# Fitting a minibinder to a mixed surface on dTTP/UTP pyrophosphatase

How does a small protein hold on to a surface where greasy and charged groups sit side by side? Covering hydrocarbon is generally favorable, but covering a charge takes away its water and usually calls for a polar partner in return.

This site on a dTTP/UTP pyrophosphatase from Bacilli posed that problem. A helix presented isoleucine and alanine among polar neighbors, flanked by a loop bearing tyrosine and acidic residues and by a lysine-rich loop and strand.

Target sequence: MQYILASQSPRRKELLARVVADFQTVPADIDETPYPSEQPIDYVQRMAIQKAATILKYYPEAVVIGSDTSVVCQNQILGKPQDKNDAKSMLEMLSGQTHEVYTAVSIQSKDKVVNFISKAAVTFYPLTEEEIAQYLLDDEYKDKAGAYAVQGVASKFIQSIEGDYYAIVGLPVAALYQTLKQF

Starting minibinder, 92 residues: GEERNRRLAVLYRAQAREALAQMARAVREGNPSAYVYHYASAVQYYLLLAKVSGEPPEIYDRKKEALLDRMEAFLEEMKRERDREEGRRRRR

Backbone model:
Amino acid sequence: MQYILASQSPRRKELLARVVADFQTVPADIDETPYPSEQPIDYVQRMAIQKAATILKYYPEAVVIGSDTSVVCQNQILGKPQDKNDAKSMLEMLSGQTHEVYTAVSIQSKDKVVNFISKAAVTFYPLTEEEIAQYLLDDEYKDKAGAYAVQGVASKFIQSIEGDYYAIVGLPVAALYQTLKQF
Amino acid sequence: GEERNRRLAVLYRAQAREALAQMARAVREGNPSAYVYHYASAVQYYLLLAKVSGEPPEIYDRKKEALLDRMEAFLEEMKRERDREEGRRRRR
Repeated sequence: MQYILASQSPRRKELLARVVADFQTVPADIDETPYPSEQPIDYVQRMAIQKAATILKYYPEAVVIGSDTSVVCQNQILGKPQDKNDAKSMLEMLSGQTHEVYTAVSIQSKDKVVNFISKAAVTFYPLTEEEIAQYLLDDEYKDKAGAYAVQGVASKFIQSIEGDYYAIVGLPVAALYQTLKQF
Repeated sequence: GEERNRRLAVLYRAQAREALAQMARAVREGNPSAYVYHYASAVQYYLLLAKVSGEPPEIYDRKKEALLDRMEAFLEEMKRERDREEGRRRRR
């Protein structure tokens, strides 16, 4: 059975390797801009489905795994920061707050489609302006939704996590494994 | 057996029709998320029908291909509308 991860994320590649011994990575190259008024959980689900469907078109004999992750605070999607000032604003919003991380997965083959969402709630300690400024001297915030990585330097800011830790990292390993056992 | 498959085929055809109706509603409402969600549902029911209907599987292959083409066309139109609205706001 040929498996394809419809992503170039190094984190998702590493996590999928714990579940599937052999797979190919192929970027989906779809437009990831949210539509006006799109709710965050609906957006992340749409992204996962579109990524998998797009790649399956070109690899019709494969089992394609599409995924997307959104950091959501106060019902706003916190995407990848555009620059350092945007990253600062995101961290200020996350400071002392509980936010949610949703990771949607779509698994598609010529014979079956299965979709699911996993979530986690992440609570940050209140952050000082100096802590934020010092953190932003590191490059970690770049290309990370919400301007942070749970497995990186920002781990010192996290007070608690409820739910699926691997949903925060970028792929819900256990739920995916259980789903693939039935696929 | 065959009786179970006939009952399942009736159910899956009804579910596929409902998913298609919801996709049409999503077009009228301009709702890409609902469209893509119900697209995935319609595909799933066509795949189930290919297993239980007794009909040639290539009928469902063609239906799935048509659904994918329709989804891509709809999302492209929604993207054009978004880009036109963004362009108008920047010129004001």

The binder met the target through its second and third helices. Each trial made a mutation in the best design so far, called the reference. All structures and outcomes here were computed from a model's predictions, and none was measured in an assay.

## Trial 1: L75H

With L75H, affinity for the target was predicted to fall sharply. The binder's Leu75, in helix 3, had rested against target Gln50 while its backbone hydrogen-bonded to target Tyr35. With histidine there, the model could not place the binder reliably. A polar, flat ring may have been a poor substitute for leucine's branched hydrocarbon.

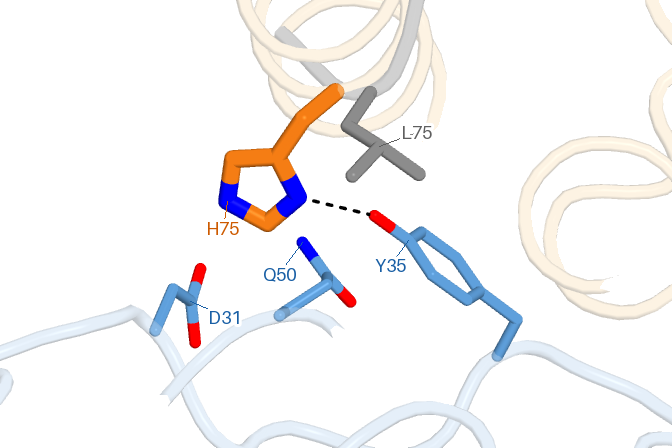
L75H near target Asp31, Tyr35 and Gln50, with the old side chain in gray, the new one in orange and target residues in blue. Each close-up shows one of several predicted models, with close polar atoms joined by dashes; the text goes by what most predictions agree on, which may be fewer bonds.

## Trial 2: P32W

Carrying P32W, the binder gripped the target far less well in the model. Its Pro32, in helix 2, had lain against target Tyr35, a common pairing of proline and aromatic rings. Tryptophan left the binding position uncertain, perhaps because it was too bulky or because proline had helped shape the backbone.

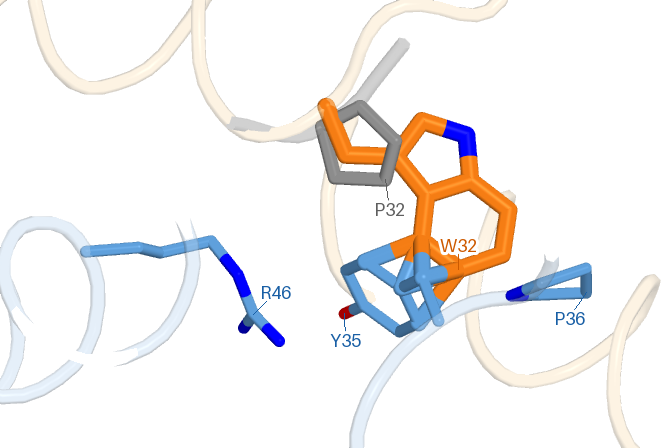
P32W with target Tyr35, Pro36 and Arg46.

## Trial 3: Y39N

The Y39N variant was expected to bind much more weakly than the reference. Tyr39, in binder helix 2, had touched target Ile49, whereas asparagine made no lasting contact. The binder also lost the contacts from Val36 to target Gln50 and Arg82 to target Pro36, along with Leu75's backbone hydrogen bond. Such scattered losses suggested that the large ring helped seat the whole binder.

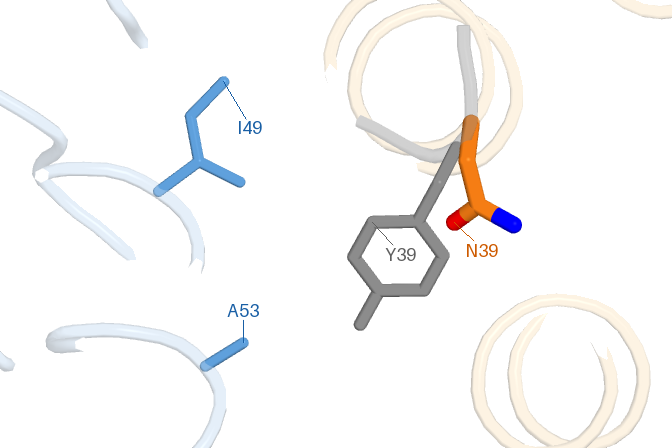
Y39N with target Ile49 and Ala53.

## Trial 4: L75E

After L75E, predicted affinity dropped steeply. Leucine's contact with target Gln50 and its backbone bond to target Tyr35 gave way to a complex the model could not settle on. Like histidine, glutamate put a polar group where hydrocarbon had been, and shielding its charge from water was probably costly.

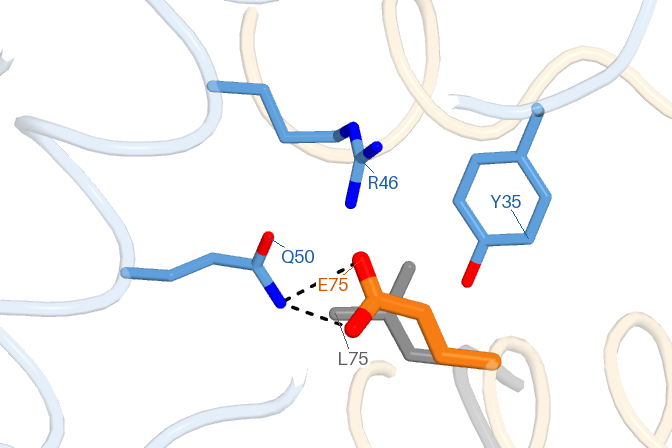
L75E with target Tyr35, Arg46 and Gln50.

## Trial 5: V36S

With V36S, the binder's modelled hold on the target was far weaker. Val36, in binder helix 2, had nestled among Arg46, Ile49 and Gln50 on the target helix. The serine variant had no dependable docking position. Valine probably suited this niche because even arginine and glutamine have hydrocarbon stems, which a small hydroxyl side chain would cover poorly.

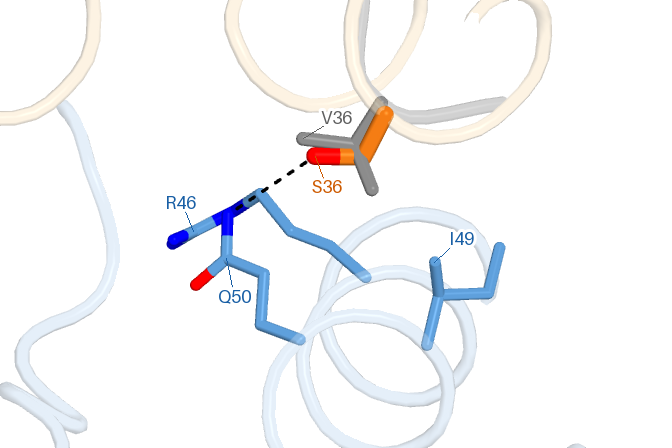
V36S with target Arg46, Ile49 and Gln50.

## Trial 6: R82F

The R82F variant was predicted to bind far more weakly than the reference. Arg82, in binder helix 3, had formed a salt bridge with target Asp31 and leaned on target Thr33 and Pro36. Phenylalanine still touched the threonine and proline but could not pair with the acid, and binder Leu75 lost its backbone hydrogen bond. Covering this loop was apparently not enough without arginine's polar tip.

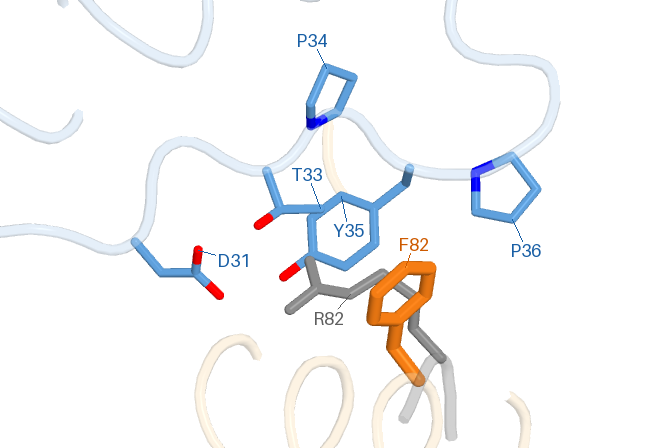
R82F with target Asp31, Thr33, Pro34, Tyr35 and Pro36.

## Trial 7: L68F

Following L68F, computed affinity rose. Leu68, in binder helix 3, had reached only target Lys57, while phenylalanine spread across target Ala53, Thr54 and Lys57. The lysine also changed its salt bridge partner on the binder from Glu72 to Asp69. The broader ring plausibly covered methyl groups and a lysine stem that leucine had left partly exposed. L68F was carried forward in the new reference.

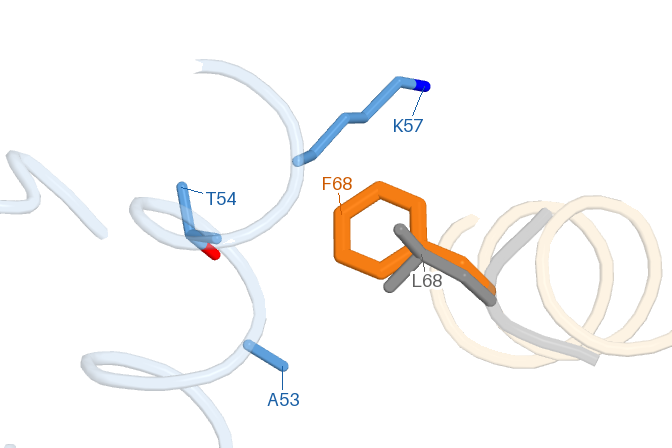
L68F with target Ala53, Thr54 and Lys57.

## Trial 8: L47A

With L47A, the binder gripped the target better in the prediction. Leu47, in binder helix 2, had pressed against target Lys110, Asp111 and Lys112. Alanine touched only Asp111, which binder Lys51 now reached as well. Leucine may have crowded this charged stretch or screened it from water, so that a smaller side chain fitted more comfortably. The reference now carried both L68F and L47A.

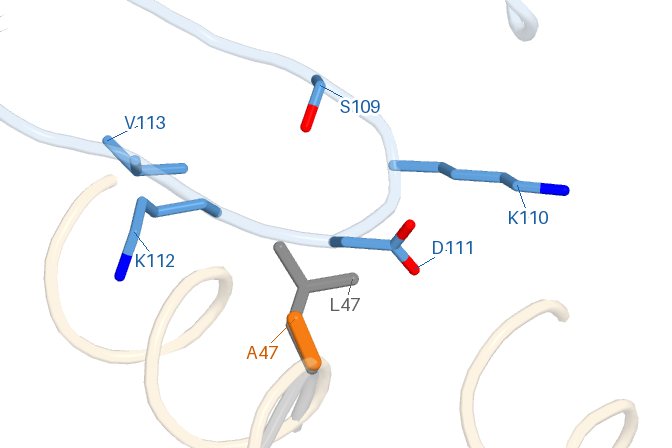
L47A with target Ser109, Lys110, Asp111, Lys112 and Val113.

## Trial 9: S33Q

The S33Q variant was expected to show much weaker binding than the reference. Ser33, in binder helix 2, had hydrogen-bonded to target Glu38 and sat close to target Asp42. Glutamine kept the Asp42 contact but left Glu38, touching target Arg46 and hydrogen-bonding to target Gln45 instead. The new bond did not compensate, suggesting that this spot suited a very small side chain.

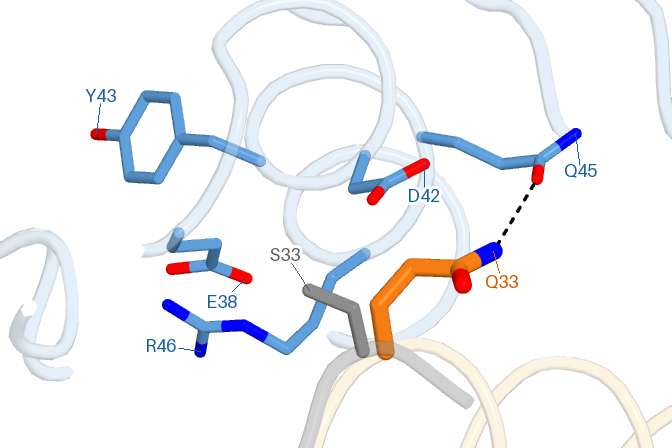
S33Q with target Glu38, Asp42, Tyr43, Gln45 and Arg46.

## Trial 10: Y39V

With Y39V, affinity was predicted to decrease greatly. In the current reference, binder Tyr39 lay against target Ala53, and valine found no stable contact in its place. Binder Val43 came away from target Val113, and binder Phe68 from target Thr54 and Lys57, although the salt bridge from binder Glu72 to that lysine returned. Valine was hydrophobic but seemingly too short to replace the ring.

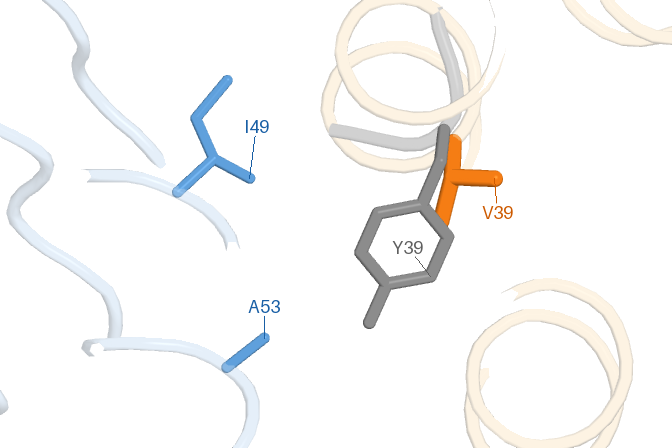
Y39V with target Ile49 and Ala53.

## Trial 11: Y39M

Given Y39M, the binder held the target far less firmly in the model. Methionine, though longer than valine, also failed to keep tyrosine's contact with target Ala53 or make a steady one of its own. Again binder Val43 left target Val113, and binder Glu72 paired with target Lys57. Taken together, asparagine, valine and methionine suggested a need for something specific to tyrosine, perhaps its broad, rigid ring.

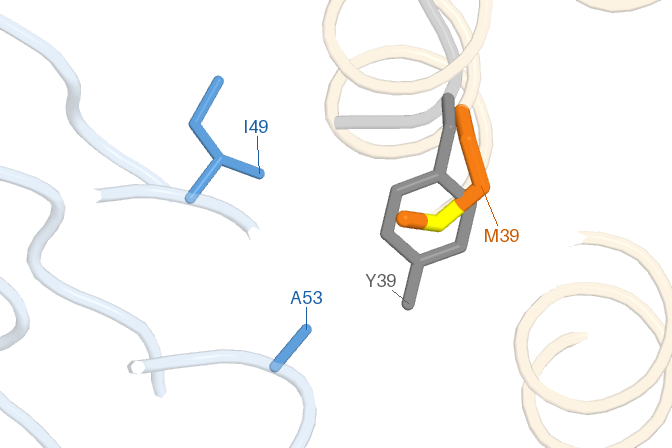
Y39M with target Ile49 and Ala53.

## Trial 12: Y37S

The Y37S variant was predicted to bind about as well as the reference. Tyr37, in binder helix 2, had rested on target Gln45, while serine only grazed target Ile49. Unlike the binder's Tyr39, this ring apparently contributed little, so a modelled contact need not be an important one. The mutation was not kept.

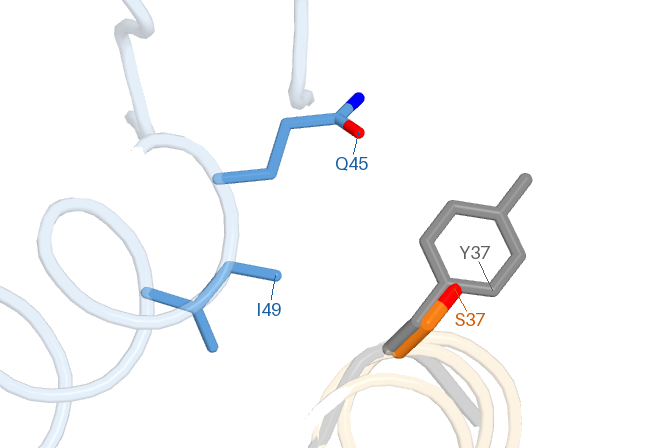
Y37S with target Gln45 and Ile49.

## Trial 13: M78Y

After M78Y, computed affinity declined. Met78, in binder helix 3, had touched target Tyr35, and the new tyrosine did too. Binder Lys79 gained a salt bridge with target Asp31, but hydrogen bonds were lost from the binder's Leu75 backbone to Tyr35 and from its Arg82 to the backbone of target Thr33. The stiffer ring may have nudged the helix away from a fit that flexible methionine allowed.

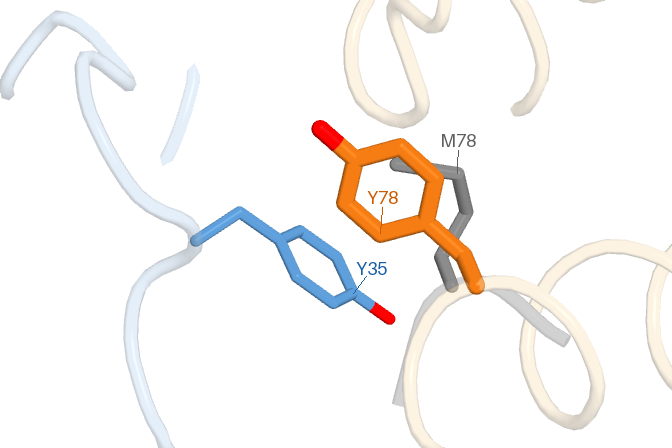
M78Y with target Tyr35.

## Trial 14: S33T

With S33T, the binder's predicted grip was far worse. Threonine preserved serine's hydrogen bond to target Glu38 and its contact with target Asp42, but lay less closely against the glutamate, and binder Tyr37 lost touch with target Gln45. These small shifts did not readily explain so large a drop. The extra methyl group may have lacked room, and threonine's branching also tends to suit helices poorly.

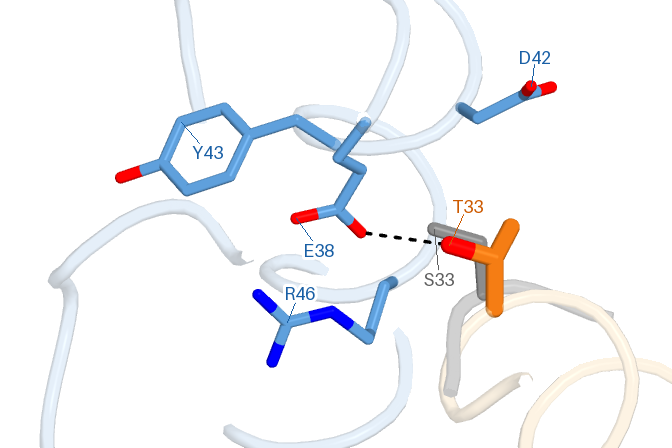
S33T with target Glu38, Asp42, Tyr43 and Arg46.

## Trial 15: R28E

The R28E variant was expected to bind on par with the reference. Position 28 lay in binder helix 1, and neither arginine nor glutamate made sustained contact with the target. That distance probably explained why reversing the charge mattered so little. The reference kept its arginine.

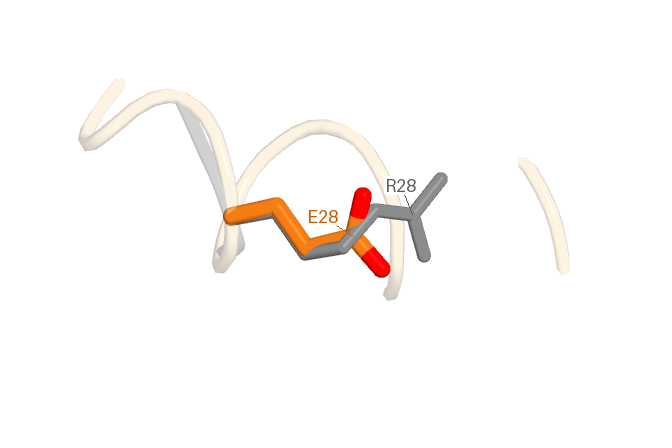
R28E, with no target residue close enough to be drawn.

## Trial 16: A40M

Following A40M, predicted affinity went down. Ala40, in binder helix 2, had sat against target Ile49. Methionine kept that contact and extended to target Gln108 and Val113, but the binder's Tyr37, Tyr39 and Val43 lost their respective contacts with target Gln45, Ala53 and Val113. The longer side chain seemed to act as a wedge, gaining surface at its neighbors' expense.

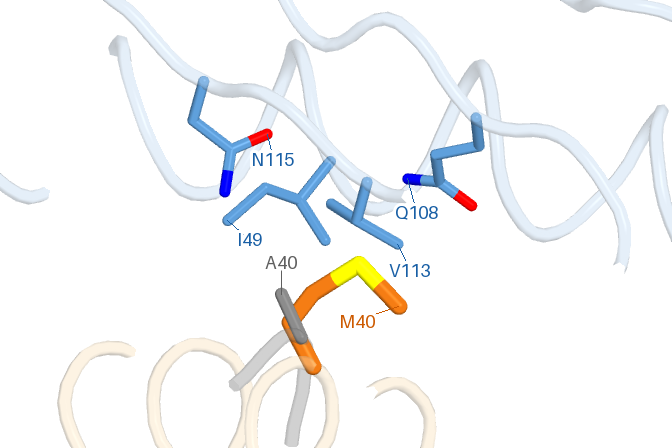
A40M with target Ile49, Gln108, Val113 and Asn115.

## Trial 17: L75E

With L75E, now made alongside L68F and L47A, the binder gripped the target far worse in the model. Leucine had lain against target Tyr35 and Gln50, with its backbone bonded to the tyrosine. This time glutamate could be placed, touching and hydrogen-bonding to both residues and forming a salt bridge with target Arg46. However, binder Val43 lost target Val113, and binder Arg82 lost its bond to the target's Thr33 backbone. The new polar bonds probably did not repay the cost of burying a charge in place of leucine.

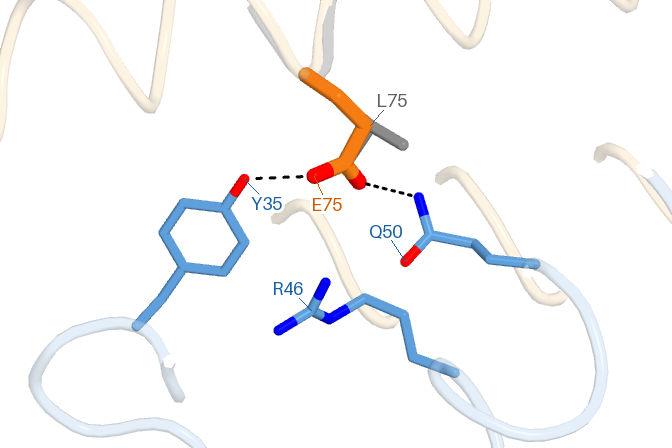
L75E with target Tyr35, Arg46 and Gln50.

## What this target wants from a binder

The best design combined L68F and L47A. It was predicted to bind far better than the starting design, with a confidently modelled interface.

Final sequence: GEERNRRLAVLYRAQAREALAQMARAVREGNPSAYVYHYASAVQYYALLAKVSGEPPEIYDRKKEALFDRMEAFLEEMKRERDREEGRRRRR

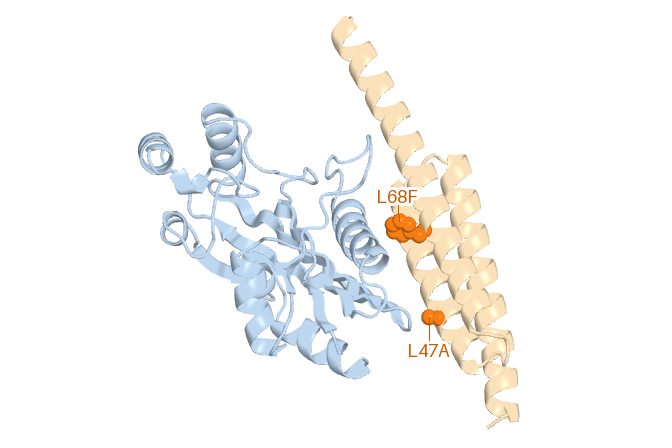
The final complex, with the target in pale blue, the binder in pale orange and the side chains that differ from the start as orange spheres.

Along the target helix, the predictions favored nonpolar surface of the proper size at each binder position: valine at 36 among target Arg46, Ile49 and Gln50, a small alanine at 40 against target Ile49, tyrosine at 39 by target Ala53, and phenylalanine at 68 across target Ala53, Thr54 and Lys57. Around target Tyr35, they favored the binder's Pro32, Leu75 and Met78.

At the charged edges, the predictions preferred binder Ser33 for target Glu38, binder Arg82 for target Asp31, and alanine over leucine at binder position 47 beside target Asp111. Binder positions 28 and 37 tolerated the changes tried.

The predictions argued against polar replacements at binder positions 36 and 75, giving up the ring at 39 or the charge at 82, and adding bulk at 32, 33, 40 or 78. They favored side chains that suited the local chemistry and left their neighbors well seated, even over ones that made more contacts.